A binder at this site faced a mixed chemical problem: a glycine-containing loop offered mostly backbone, an arginine beside it carried a positive charge, and neighboring phenylalanines presented a nonpolar surface. The target was an acylphosphatase from unclassified Rickettsiales, and the binder was a nanobody. All structures and binding outcomes described here were computed predictions, not measurements.

Target sequence: MIRKRRNLKCTIFGKVQGVGFRAWVRKNAIKKNIYGWVMNNENGTVELEANGNDYELEGFLDDLKKGSFFSTVKKVEYKYIKFRKLDNFKIVTN

Starting nanobody: QVQLVESGGGLVQPGGSLRLSCAASGFTFSKYAGYWVRQAPGKGPEWLSHMSHDGSETKYTDSVKGRFTISRDNAKNTLYLQMNSLKPDDTAVYYCVADGPGPSGKIYWGQGTQVTVSS

The two are predicted to dock like this:
Amino acid sequence: MIRKRRNLKCTIFGKVQGVGFRAWVRKNAIKKNIYGWVMNNENGTVELEANGNDYELEGFLDDLKKGSFFSTVKKVEYKYIKFRKLDNFKIVTN
Amino acid sequence: QVQLVESGGGLVQPGGSLRLSCAASGFTFSKYAGYWVRQAPGKGPEWLSHMSHDGSETKYTDSVKGRFTISRDNAKNTLYLQMNSLKPDDTAVYYCVADGPGPSGKIYWGQGTQVTVSS
Repeated sequence: MIRKRRNLKCTIFGKVQGVGFRAWVRKNAIKKNIYGWVMNNENGTVELEANGNDYELEGFLDDLKKGSFFSTVKKVEYKYIKFRKLDNFKIVTN
Repeated sequence: QVQLVESGGGLVQPGGSLRLSCAASGFTFSKYAGYWVRQAPGKGPEWLSHMSHDGSETKYTDSVKGRFTISRDNAKNTLYLQMNSLKPDDTAVYYCVADGPGPSGKIYWGQGTQVTVSS
């Protein structure tokens, strides 16, 4: 069975910066064979793009909604976007 | 050069105490949240404790709550972990981690310090 890979774009709201959230996101992405990136936005949200199959992305999205122990996730806005290849999951900073 | 340098690890008997220090240099540590993370042989990393940049908020995982105390001295650019009532299960490499806010906020890791709790 050929598993189709898709791209997910998320914006995460809450207490999600300066709480180890980006590192936790990267750890979970790698564990689920998800490629992409995560970054802090100026407005206090966290933004990410993730590439994986439907099963992997569904589990990852569930993780994001729960958040890490030290974070508080109030909302995850997400949409599927056009496929593109992404590198090993990384934290992006200016 | 950015550095986080842990010290204070060592060999201690069960029930003993150790105090870990993490000296930060090369960046404005007072703007960064501080963490202690440990990694035992054959296990994944465990994020133990968090302290906000100004020291006003702290959190601990259940495995260390009541035994470990995180603190910081921003004038000295230093984060601390007081470890009491140590158990063999606390044996691990302990890492200091700094996590910054905003798009330019980096995540810095120290080299780690070994803590061994054994008779």

Residues were numbered sequentially along each chain, without an antibody numbering scheme. Initially, the binder's CDR1 and CDR3 met the target's Q17–R22 stretch, CDR3 extended to target N40–E42, T93 and N94, and CDR2 and the framework covered target F69 and F70. Each design was made from, and compared with, the best so far (the incumbent).

P103N, in CDR3, gave a predicted loss. Proline had rested against target N41 and E42, with a backbone hydrogen bond to N94. Asparagine kept that bond and added others to target N40, E42 and N94, but left N41. The extra bonds may not have repaid the cost of desolvating an amide and loosening the loop.

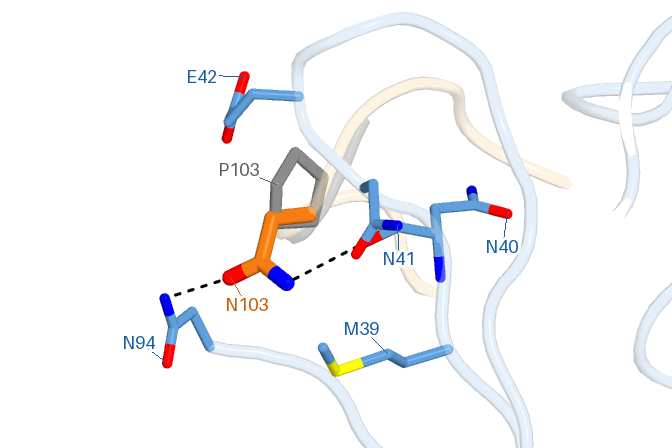
Close-up of P103N near target N40, N41, E42 and N94, with the old side chain gray, the new one orange and target residues blue. Dashes in these pictures mark polar contacts in a single prediction; some don't hold up in repeat predictions, and the text doesn't count them.

The combination of A33Q and Y35D in CDR1 with P101N in CDR3 was computed to be unfavorable. Binder Q33 and N101 engaged the target's Q17–V19 segment more closely than their predecessors. However, D35 gave up tyrosine's hydrogen bonds to the target G18–G20 backbone and only grazed F70, while binder K59 lost its bond to target F69. Removing the ring was a plausible cause, though not an isolated one.

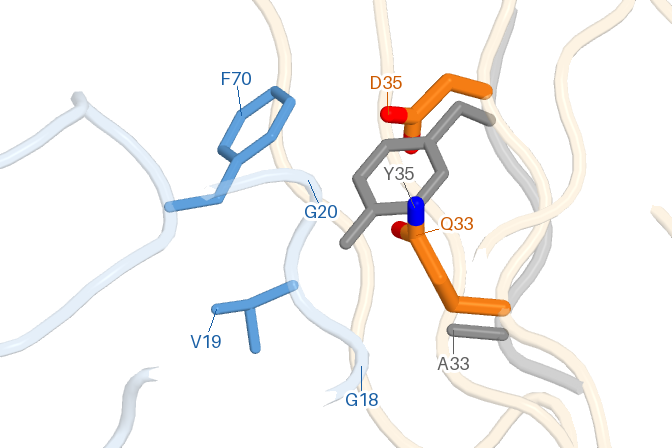
Close-up of Y35D and A33Q with target G18, V19, G20 and F70.

G100L, in CDR3, brought a predicted gain and became the incumbent. The backbone at this position kept its hydrogen bond to target R22 but lost the one to N40, and binder D99 settled against target G20. Binder Y35 and K106 also shed contacts. Because the leucine side chain did not reach the target, any benefit was probably indirect, perhaps through loop shape.

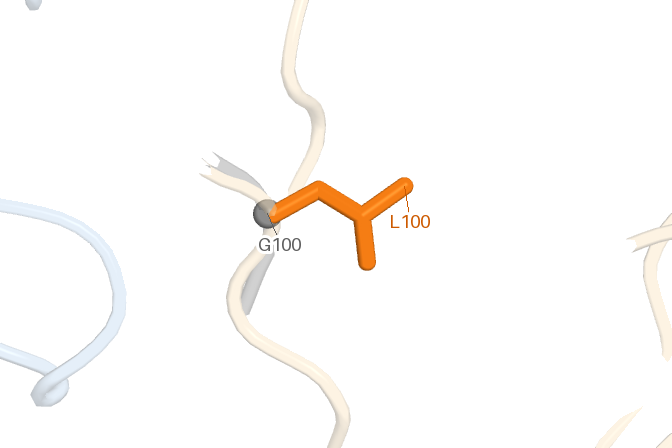
Close-up of G100L, with no target residue near enough to be drawn.

A large predicted loss followed P101Y in CDR3. Proline had only brushed target Q17, G18 and N40, whereas tyrosine lay against Q17 and G18. This closer contact did not explain the result; the ring may have been hard to accommodate in a loop that also carried L100.

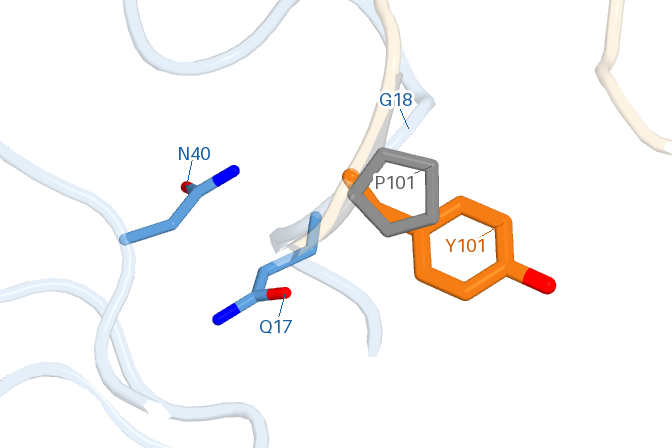
Close-up of P101Y with target Q17, G18 and N40.

L100I was computed to be favorable and was carried forward. The backbone hydrogen bond to target R22 persisted, and neighboring binder P101 now rested on target G18. Isoleucine's branching near the backbone may have steadied the loop in that position.

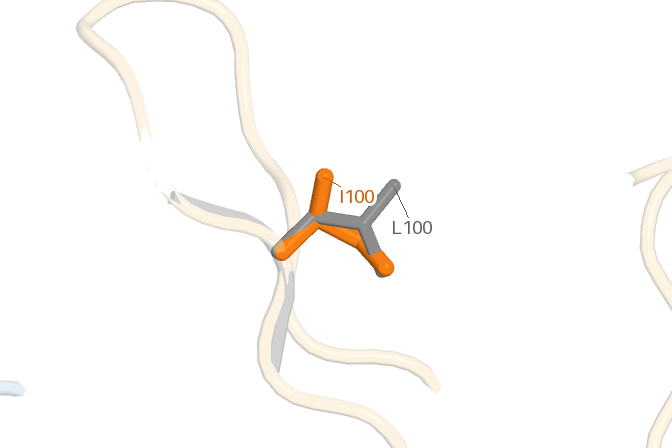
Close-up of L100I, with no target residue within drawing range.

Together, Y35F, P101Y and the CDR3 change S104D produced a large predicted loss. In the incumbent, binder Y35 had contacted target G18, V19 and F70, P101 had met G18, and S104 had skimmed T93 and N94. The new design could not be placed reliably on the target, so neither its contacts nor the responsible change could be identified.

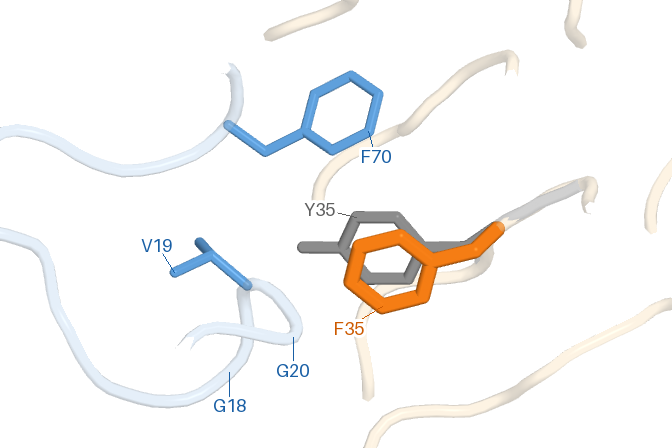
Close-up of Y35F with target G18, V19, G20 and F70.

In CDR2, K59Y was computed to be strongly unfavorable. Both side chains lay against target F69 and F70, but only lysine hydrogen-bonded to the F69 backbone. Lysine's flexible nonpolar stem and polar tip apparently suited this patch better than another rigid ring.

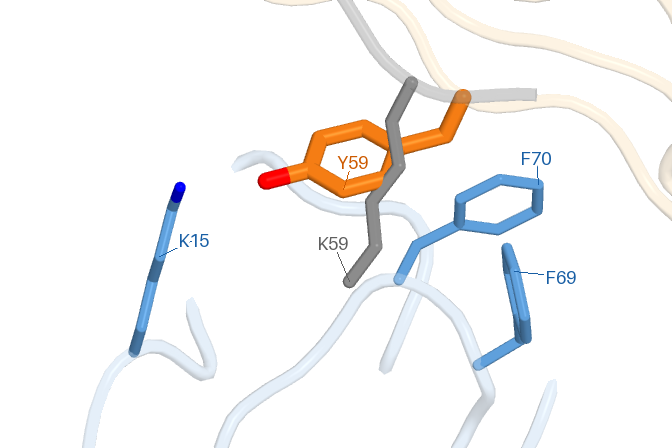
Close-up of K59Y with target K15, F69 and F70.

The CDR3 charge reversal D99R led to a large predicted loss. Aspartate had hydrogen-bonded to the backbone of target V19 and G20 and formed a salt bridge with R22. No trustworthy binding geometry emerged with arginine, consistent with a bulky cation being rejected where backbone amides and a positive charge favored an anion.

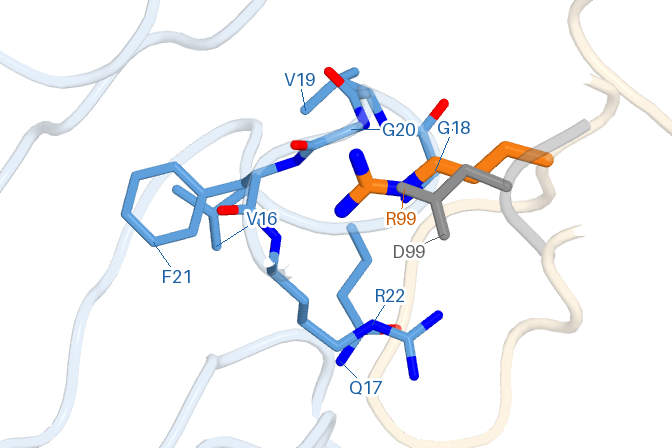
Close-up of D99R, laid onto the earlier design's pose, with target V16 through R22.

I107L, also in CDR3, was computed to be strongly unfavorable. Isoleucine had leaned on both R22 and A23 in the target helix, whereas leucine touched only A23. Binder T61 also left target F69, and binder P103 left target N41. Moving the branch point may therefore have shifted the fit across the interface.

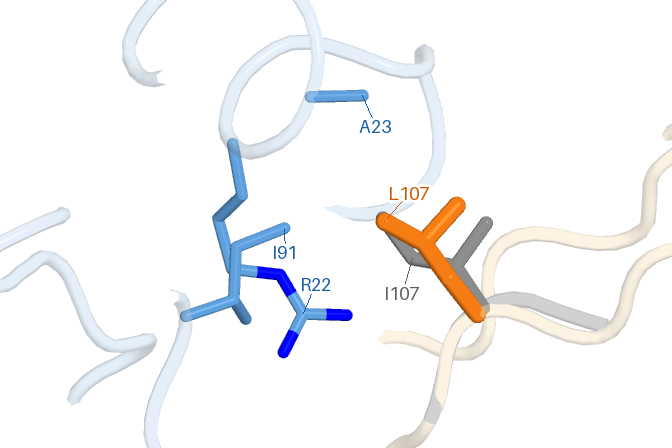
Close-up of I107L with target R22, A23 and I91.

Combining Y35F, I100G and P101Y yielded a predicted gain, and this design became the incumbent. Binder F35 lacked tyrosine's hydrogen bond to the target G18 backbone but covered V19, G20 and F70, and binder H50 now bonded to G18. G100 recovered its backbone bond to target N40, Y101 lay against target Q17 and G18, and binder A33 reached G18. Binder W47 and D99 moved off target G20, and binder P45 lost a bond to target K27.

No single change could be credited. Y101 had appeared in large predicted losses beside L100 and I100, so glycine may have supplied the freedom that the ring needed. Those designs also differed elsewhere, having either Y35 or D104.

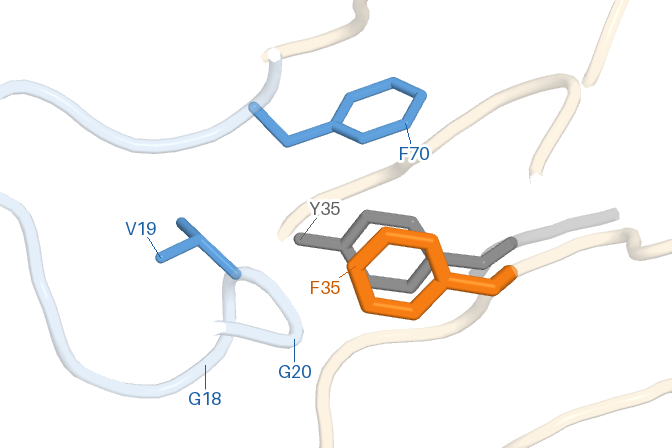
Close-up of Y35F with target G18, V19, G20 and F70.

I107V was computed to be roughly neutral and was not kept. The smaller side chain exchanged contact with target R22 for contact with I91, and binder P45 met target K27. Valine shares isoleucine's branch point, which may explain why it was tolerated while leucine, in an earlier background, was not.

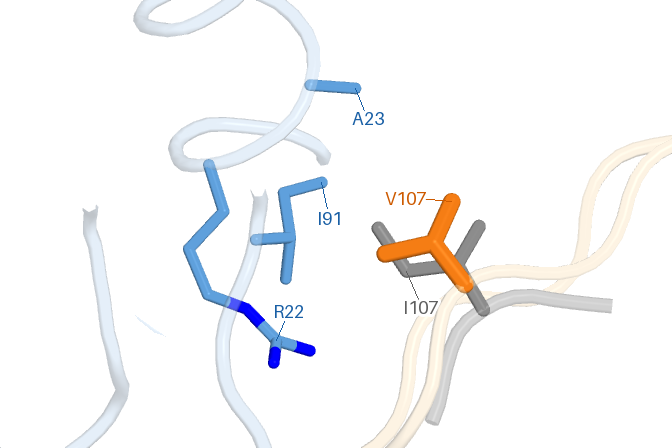
Close-up of I107V with target R22, A23 and I91.

With P103E there was no appreciable predicted change, and the incumbent stood. Glutamate preserved contact with target N41 and E42 and the backbone bond to N94, reached M39, and added a backbone hydrogen bond to E42. It also placed a negative charge near that of E42, which may have offset these additions.

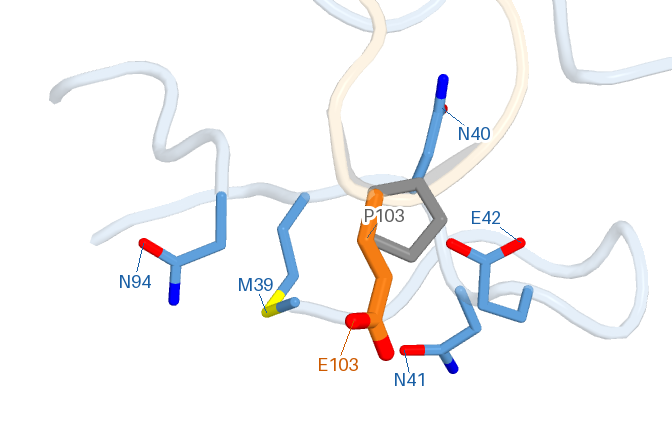
Close-up of P103E with target M39, N40, N41, E42 and N94.

The CDR2 change E57Y likewise proved neutral in the computation and was set aside. A salt bridge to target K15 gave way to ring contact with the same lysine, suggesting that the charge pair was replaceable.

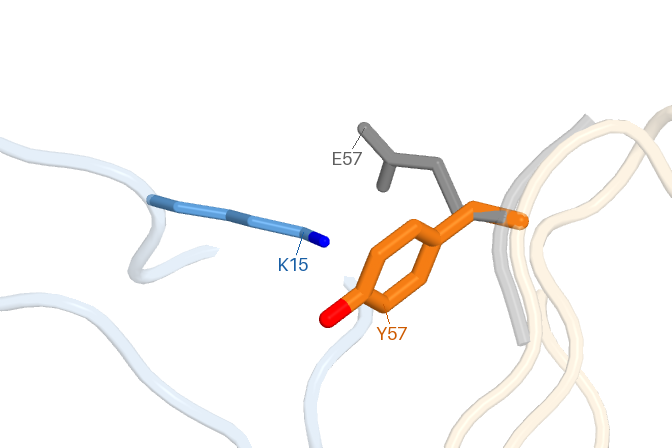
Close-up of E57Y with target K15.

A design carrying F35A with the CDR3 changes G100S and G102M showed a large predicted loss. Alanine made no lasting contact where phenylalanine had covered target V19, G20 and F70. Binder S100 traded its backbone bond with target R22 for one with G18, and M102 lost glycine's bond to target Q17. Binder K59 and K106 also lost contacts. Both the vacated space and the added bulk in CDR3 could have contributed.

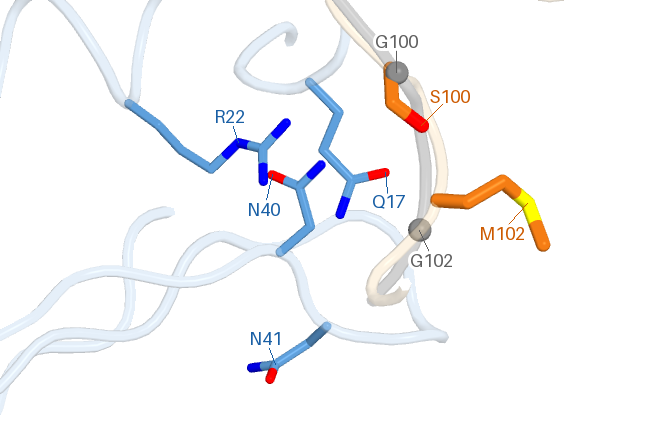
Close-up of G100S and G102M with target Q17, R22, N40 and N41.

F35L gave neither a clear predicted gain nor a loss, leaving the incumbent in place. Leucine still covered target V19 and F70, and binder W47 took over contact with G20, although binder K59 disengaged from target F69. A sizable aliphatic group thus seemed able to substitute for the ring.

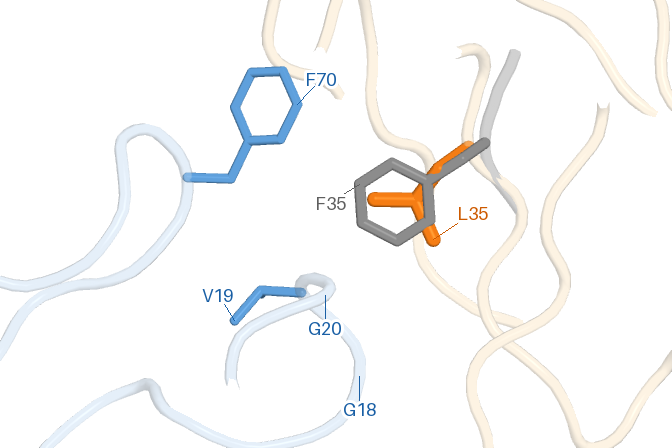
Close-up of F35L with target G18, V19, G20 and F70.

G100Y was computed to be strongly unfavorable. As with serine, the backbone kept its bond to target N40 but exchanged R22 for G18. Binder P103 left target N41, and binder K106 lost its bond to target T93. Since leucine and isoleucine had been favorable beside P101, the likely problem was this particular bulk beside Y101, rather than a general need for glycine.

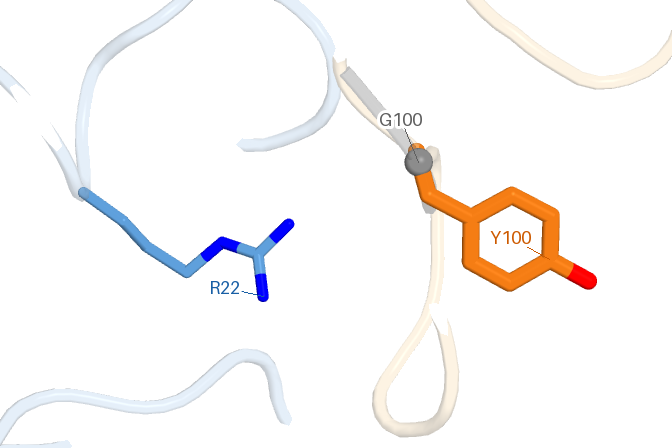
Close-up of G100Y with target R22.

The best design overall came from the combined Y35F, I100G and P101Y changes. With position 100 back at glycine, it differed from the start only by Y35F and P101Y, yet showed a large predicted gain over it and a confidently modelled interface.

Final nanobody: QVQLVESGGGLVQPGGSLRLSCAASGFTFSKYAGFWVRQAPGKGPEWLSHMSHDGSETKYTDSVKGRFTISRDNAKNTLYLQMNSLKPDDTAVYYCVADGYGPSGKIYWGQGTQVTVSS

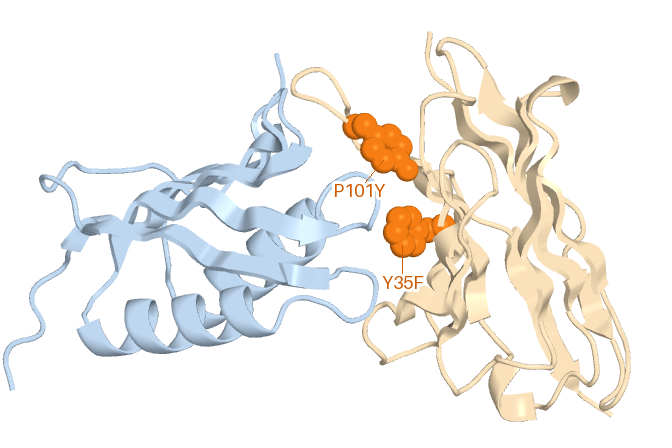
The whole final complex, with the target pale blue, the binder pale orange and side chains differing from the start shown as orange spheres.

The predictions favored a binder with aspartate at 99, facing the target's V19–G20 backbone and R22, and a substantial hydrophobe at 35, phenylalanine or leucine, over target V19 and F70. They favored lysine at 59 against target F69 and F70, and isoleucine or valine at 107 near target R22 and I91. Tyrosine at 101 was favored only in the company of F35 and G100, in a loop where G100 and G102 bonded through their backbones to target Q17, R22 and N40. Binder position 57 tolerated tyrosine, and 103 tolerated glutamate, although asparagine there had been unfavorable in the starting design. The predictions argued against arginine at 99, tyrosine at 59, leucine at 107 and a bulky residue at 100 beside Y101, and, less directly, against a small side chain at 35.